Nanobody mutations against UPF0102 protein H0V19_06095

The target is UPF0102 protein H0V19_06095 from Actinomycetota: MTSTTNRLGRAGEELAARHLERAGYTIVARNWRVTLEGLRGELDIVARDGDALVFCEVKTRRGATLGDEPLAAVTGSKQRQLRRLVGLYLAREGAGAAEVRFDVVGVSWPAGGGAADLVHLRGAF

The starting nanobody, numbered sequentially like the target: QVQLVESGGGLVQVGGSLRLSCVVSGSGVGLYLIGWYRQAPGKRREMVADILLGSFIDYAGSVKGRFTISRDNAKKTSYLQMNNVKPEDTGVYYCRLLSRGSYWGQGTQVTVSS

The predicted pose of the binder on its target:
Amino acid sequence: MTSTTNRLGRAGEELAARHLERAGYTIVARNWRVTLEGLRGELDIVARDGDALVFCEVKTRRGATLGDEPLAAVTGSKQRQLRRLVGLYLAREGAGAAEVRFDVVGVSWPAGGGAADLVHLRGAF
Amino acid sequence: QVQLVESGGGLVQVGGSLRLSCVVSGSGVGLYLIGWYRQAPGKRREMVADILLGSFIDYAGSVKGRFTISRDNAKKTSYLQMNNVKPEDTGVYYCRLLSRGSYWGQGTQVTVSS
Repeated sequence: MTSTTNRLGRAGEELAARHLERAGYTIVARNWRVTLEGLRGELDIVARDGDALVFCEVKTRRGATLGDEPLAAVTGSKQRQLRRLVGLYLAREGAGAAEVRFDVVGVSWPAGGGAADLVHLRGAF
Repeated sequence: QVQLVESGGGLVQVGGSLRLSCVVSGSGVGLYLIGWYRQAPGKRREMVADILLGSFIDYAGSVKGRFTISRDNAKKTSYLQMNNVKPEDTGVYYCRLLSRGSYWGQGTQVTVSS
């Protein structure tokens, strides 16, 4: 049985994926994982936006609007981790010459129910 | 198939300088995610400097401003310039390549004497 946090995360990632598709992106991969000594983590969504290969971090929260918290605040440590993961992705998947961009999609589920709020930051870092 | 060979280690006086080299060999490899790590006696191996995607460079706080990582893609070589060395810089220095897998060199000893 999946915890409530896991279900919200999966639901938020699904909404992000659909949003990206409606915005004209092509989804290339989801939940691409690495477990190597000194590098462990996951790329949430990999997509193409025209000539750019876009790595989209999805952040999901309950009860707050995305404008009330620094959603784009992917920590410096997380940004460095993502750059390592993306470098490995490019090496393994043969995309070393691609234009690379990092997007963030924030998804917030209102406490009283109803539609999720979604904010998409293109080129967030 | 992929091999990393460090060189340039040795004895250096406090405040001195030393340049480490890492030559990478093997077909189909680039220097995308090449970096330097070190291990002091009794301590865990720690990152010293990494070259990240987009030409971003990450340094450990303890070496920022004193060490410089670089690479020469034509020679498949990474360099670690160590300036103003301190006793706490003593340890075995390893280069690491993240490519299709994780590859390490054999290590080169750096000993800082007072």

All structures and binding effects here are inferred by computation, not measured.

1. First up is L to E at position 98, in CDR3, and the predicted call is reduced binding. The leucine rests against target L39, while the glutamate variant has no reliable pose. A charge is probably a poor partner for that hydrophobic side chain.

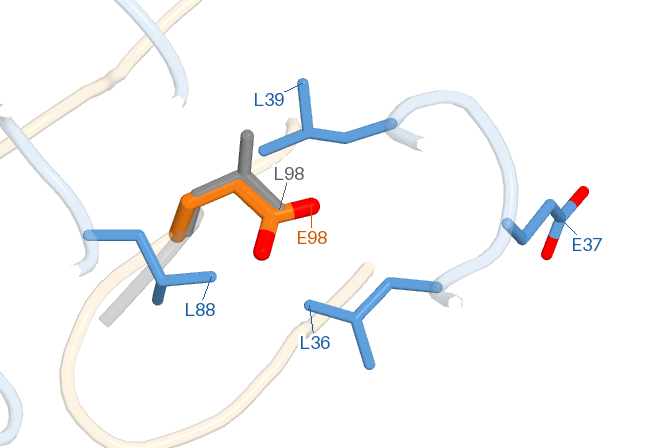
L to E at binder position 98 near target L39 and L88, with the old side chain gray, the new one orange and target residues blue. Throughout, dashed lines are the polar contacts of just the one model drawn; the discussion ignores those that don't recur across predictions.

2. With L to H at position 33, in CDR1, the binder is predicted to engage less strongly than the current lead. The leucine lies along the target helix at R84, G87 and L88. Histidine gives no dependable placement, perhaps because a polar ring suits that surface less well.

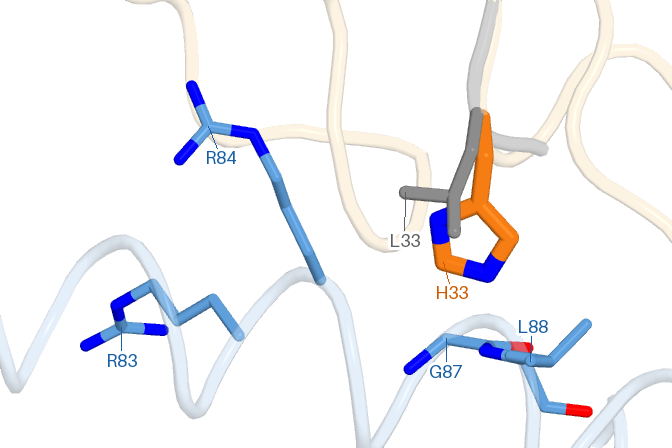
L to H at binder position 33, with target R84, G87 and L88.

3. The modeled complex suggests that L to N at position 53, in CDR2, tightens binding. The leucine touches target R83, V86, L90 and V100; asparagine keeps the last two and hydrogen bonds to the backbone of target A97. The pose also shifts: binder D50 switches its salt bridge from target R84 to R83, and binder L52 trades target R80 and R84 for V86 and F102. The gain may therefore reach beyond the new bond. This variant becomes the current lead.

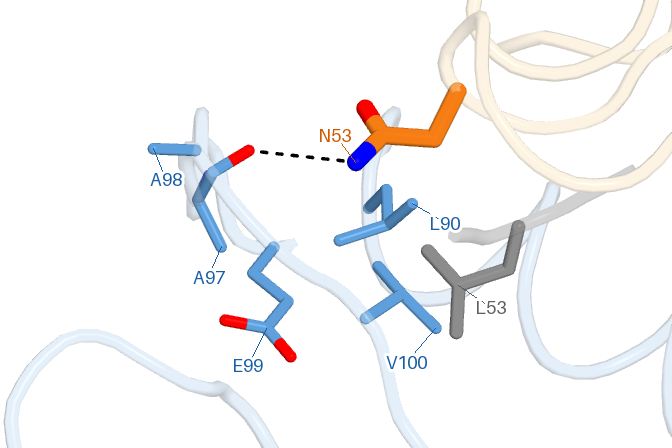
L to N at binder position 53, with target L90, A97 and V100.

4. Consider N to S at position 53, which is expected to worsen binding sharply. No convincing complex forms. Serine may be too short to reach the backbone of target A97 while covering L90 and V100 as asparagine does.

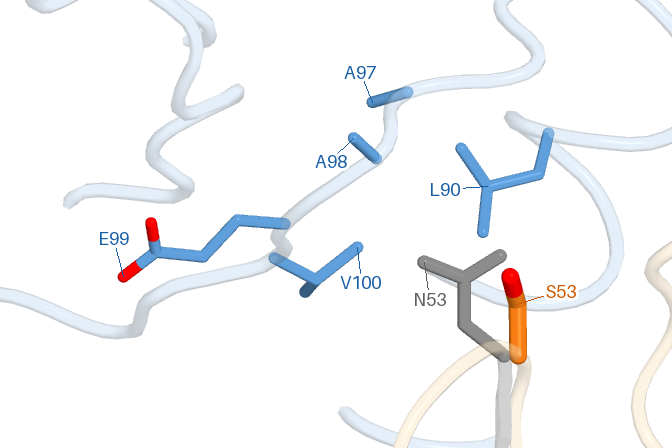
N to S at binder position 53, with target L90, A97 and V100.

5. For L to K at position 33, the predicted call is a large drop in binding. The leucine now sits against target R84 and G87, and lysine leaves the pose uncertain. Repulsion from the nearby arginines is plausible and, together with the histidine result, suggests a preference for a nonpolar residue.

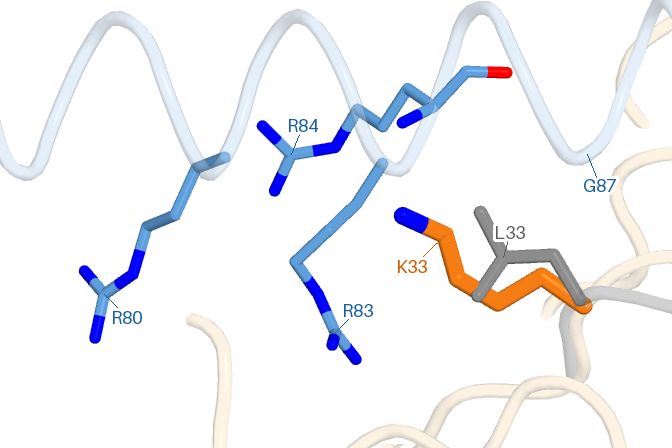
L to K at binder position 33, with target R83, R84 and G87.

6. The variant with S to I at position 102, in CDR3, is predicted to bind far less strongly than the current lead. Serine both touches and hydrogen bonds to target E37. Isoleucine has no hydroxyl to offer, which may be why it finds no reliable pose.

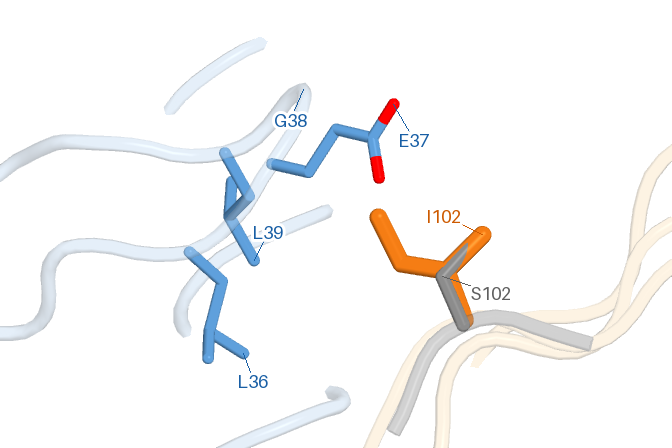
S to I at binder position 102, with target L36 and E37.

7. Modeling suggests that F to W at position 56, in CDR2, greatly loosens binding. The phenylalanine nestles against target V100 and F102, with its backbone hydrogen bonded to target R83. Tryptophan yields no trustworthy arrangement, possibly because the larger ring does not fit.

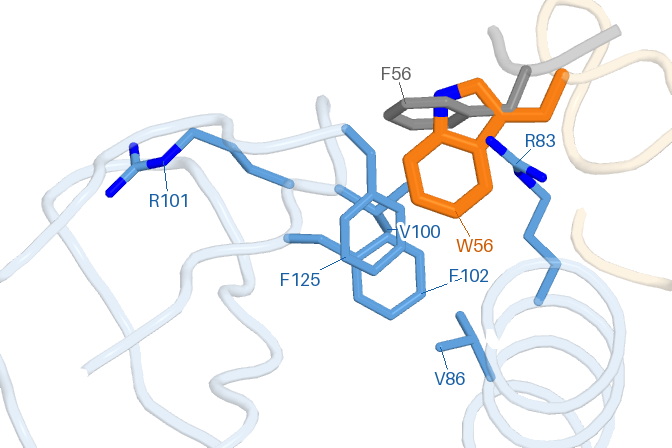
F to W at binder position 56, with target R83, V100 and F102.

8. Take D to L at position 50, in CDR2, which is expected to weaken binding severely. The aspartate forms a salt bridge with target R83, and with leucine the binder has no clear placement. That arginine likely needs a countercharge here.

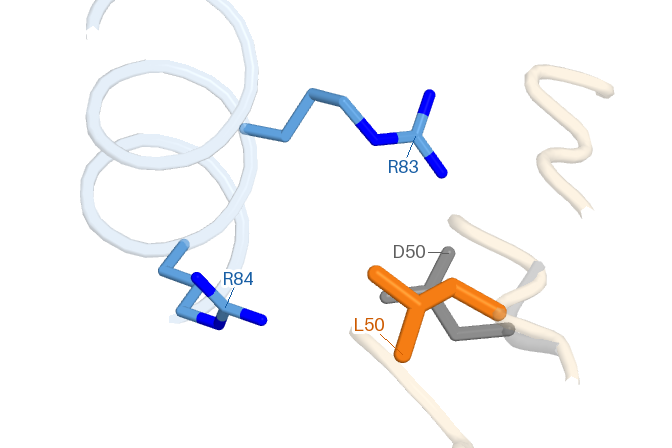
D to L at binder position 50, with target R83 and R84.

9. Next is D to L at position 58, also in CDR2, and the prediction is much reduced binding. This aspartate pairs with target R80. Leucine cannot make that salt bridge and puts a greasy group beside a charge, which may explain why no credible pose emerges.

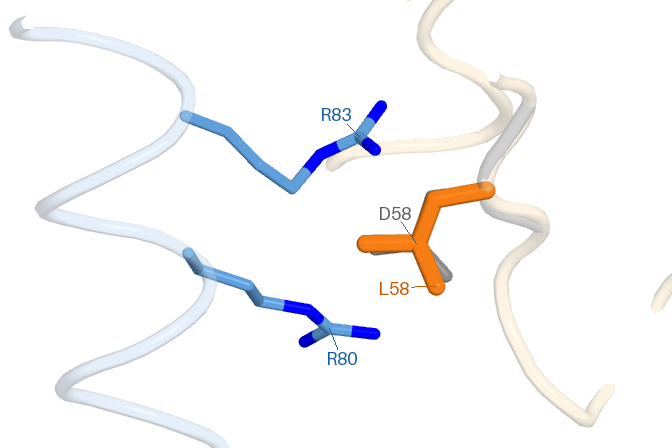
D to L at binder position 58, with target R80 and R83.

10. With S to K at position 102, computed binding is far weaker than the current lead's. Lysine could in principle pair with target E37, serine's hydrogen bond partner, yet the complex is unresolved. Since isoleucine also fares badly, small size may matter as much as polarity.

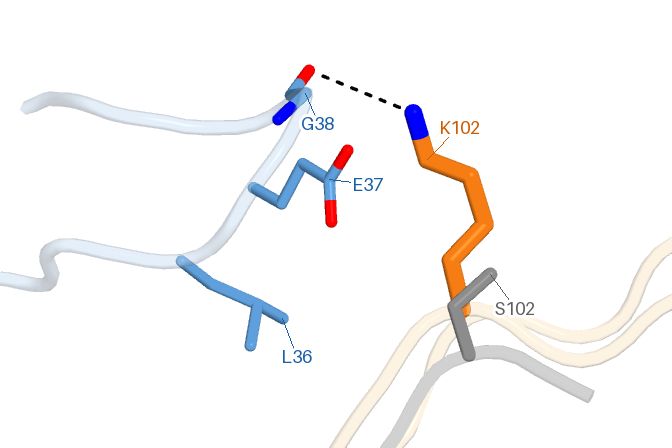
S to K at binder position 102, with target E37 and G38.

11. The model suggests that L to I at position 98 strengthens binding. In the current lead, the leucine touches target R84 and L88; isoleucine keeps both and adds L39 and G87, so its branched shape seems to fill this largely nonpolar patch better. Elsewhere, binder Y32 reaches target G87, and binder N53 and R96 gain hydrogen bonds to the backbones of target A98 and G38, respectively. Binder F56 loses touch with target F102. This variant takes over as the current lead.

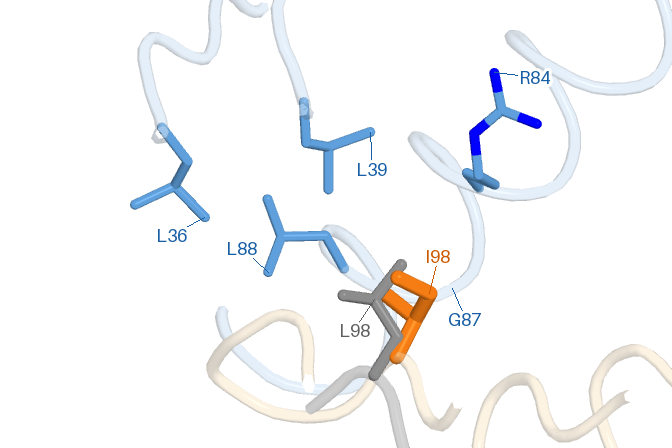
L to I at binder position 98, with target L39, R84, G87 and L88.

12. Consider N to W at position 53, which is predicted to make binding much worse. Asparagine now hydrogen bonds to the backbones of target G96 and A98 while touching L90 and V100. Tryptophan gives no dependable pose, and is probably too bulky to tuck against that loop.

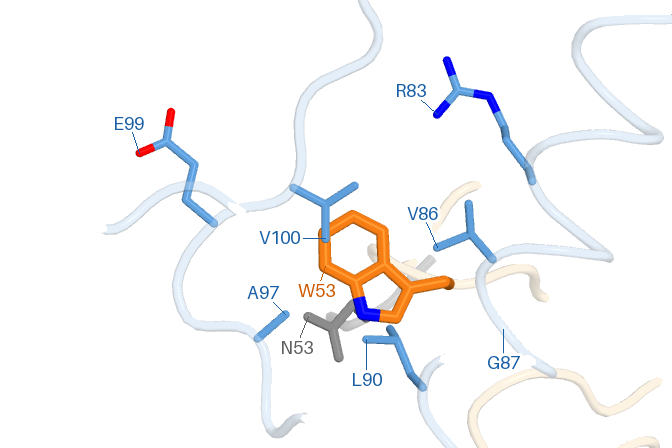
N to W at binder position 53, with target V86, L90 and V100.

13. For G to F at position 101, in CDR3, the predicted call is a steep loss of binding. Glycine only grazes target L36 and L88, and phenylalanine makes no lasting contact at all. Binder Y37 gains a hydrogen bond to target R84 and binder F56 regains target F102, but binder N53 loses target L90 and binder R96 loses its bond to target G38. The loop may need glycine's flexibility.

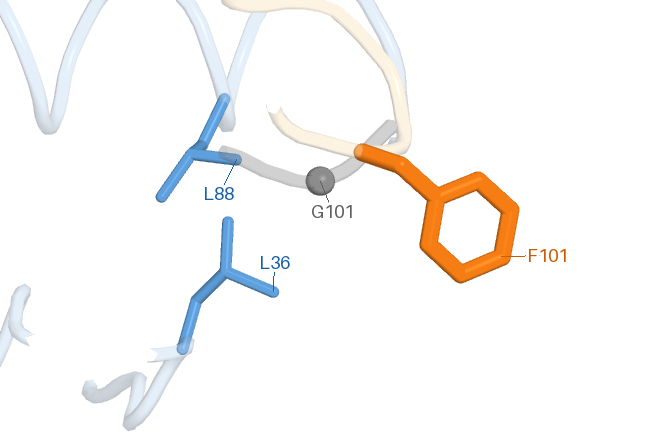
G to F at binder position 101, with target L36 and L88.

14. The variant with I to L at position 57, in CDR2, is predicted to bind about as strongly as the current lead. Either residue merely brushes target R83, so there is probably little to gain or lose. Isoleucine stays.

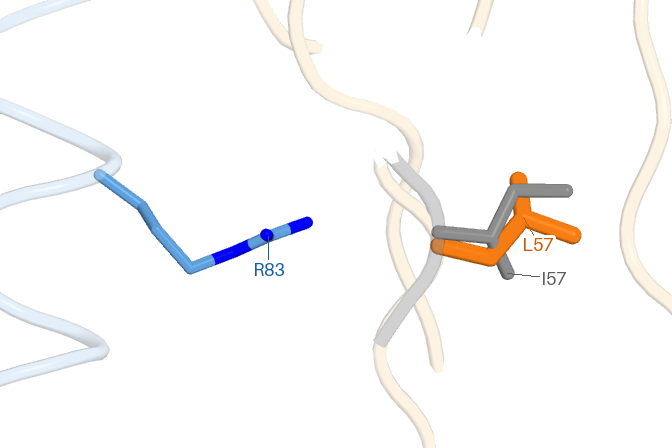
I to L at binder position 57, with target R83.

15. Modeling indicates that N to L at position 53, restoring the original residue, loosens binding greatly. Leucine's side chain cannot make asparagine's bonds to the target G96 and A98 backbones, and no reliable pose remains. This variant differs from the start only by I98, so the benefit of that isoleucine may depend on N53.

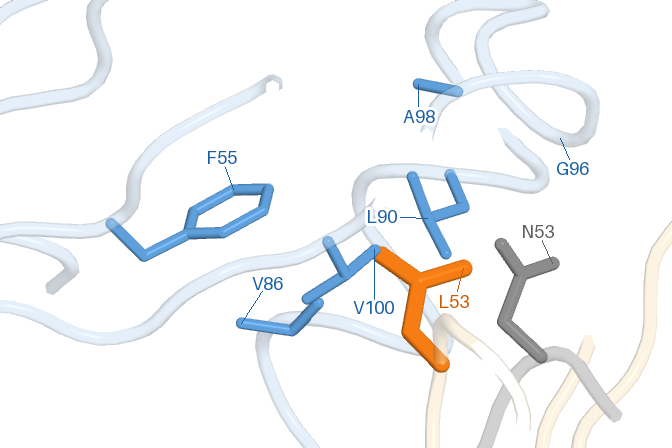
N to L at binder position 53, with target L90, G96, A98 and V100.

16. Take Y to L at position 32, in CDR1, which is expected to weaken binding. Tyrosine covers target G87, L90, A91 and G96. Leucine keeps all but G87, and binder N53 slips off target V100. A broad ring likely suits this surface, where small target residues leave room.

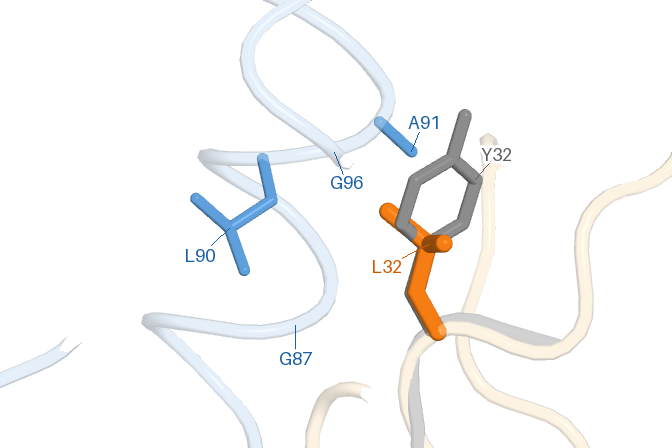
Y to L at binder position 32, with target G87, L90, A91 and G96.

17. Next comes N to D at position 53, with a predicted call of much weaker binding and no convincing pose. Aspartate has nearly the same shape, but it is charged and lacks the amide NH2. That suggests asparagine's grip on the target G96 and A98 backbones relies on a neutral hydrogen bond donor.

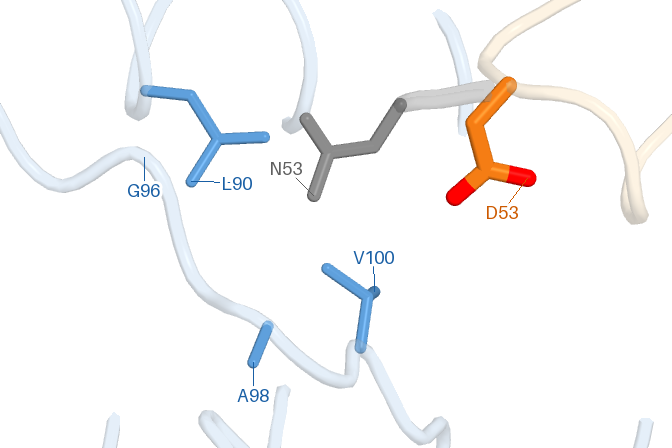
N to D at binder position 53, with target L90, G96, A98 and V100.

18. With F to L at position 56, the binder is predicted to engage more strongly than the current lead. Both residues touch target V100 and hydrogen bond through their backbone to target R83, so the contacts do not explain the gain. Given the tryptophan result, less bulk may simply fit better. This variant becomes the current lead.

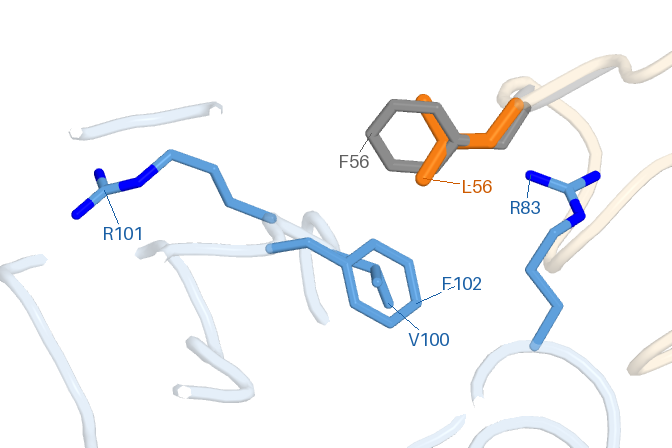
F to L at binder position 56, with target R83, V100 and F102.

19. The modeled complex suggests that D to G at position 58 loosens binding. The salt bridge to target R80 disappears, glycine only skims target R83, and binder N53 loses its bond to target G96. As with leucine here, the missing charge is the likely cause.

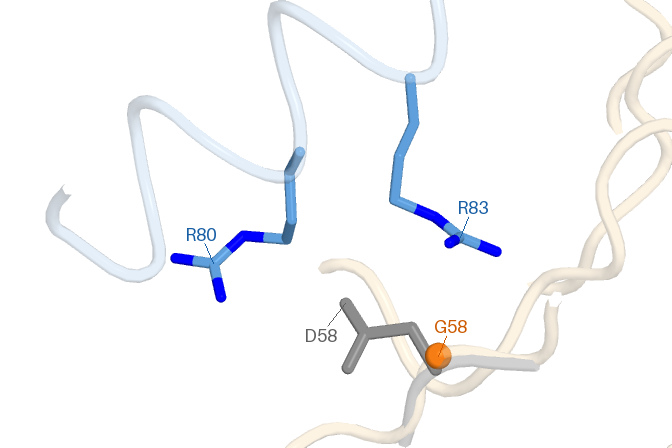
D to G at binder position 58, with target R80 and R83.

The best design carries L to N at position 53, F to L at position 56 and L to I at position 98, and its predicted binding is far better than the start's, with a confidently modeled interface: QVQLVESGGGLVQVGGSLRLSCVVSGSGVGLYLIGWYRQAPGKRREMVADILNGSLIDYAGSVKGRFTISRDNAKKTSYLQMNNVKPEDTGVYYCRLISRGSYWGQGTQVTVSS

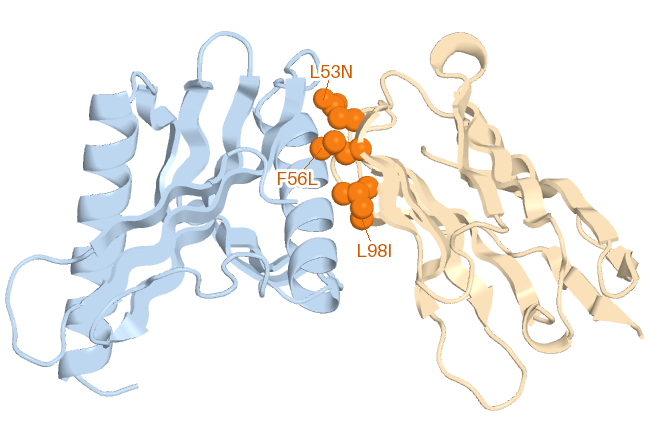
The whole final complex, with the target pale blue, the binder pale orange and the side chains changed from the start as orange spheres.

So what does this target want? The predictions favor acidic residues at binder positions 50 and 58, facing target R83 and R80. They favor asparagine at position 53, where it bonds to the target loop backbone while touching L90 and V100; serine, leucine, tryptophan and aspartate all do worse.

Around those polar anchors, the models prefer well-fitted nonpolar surfaces: tyrosine at binder position 32 and leucine at 33 along the helix, leucine at 56 against target V100, and isoleucine at 98 against target L39, G87 and L88. Binder L52 also lies against target R83, V86 and F102, and the backbone of binder R100 bonds to target R92, though neither position is varied here.

On the binder, the predictions argue against removing either aspartate, putting polar or charged residues at 33 or 98, adding bulk at 56, or replacing the small G101 and S102 with larger side chains.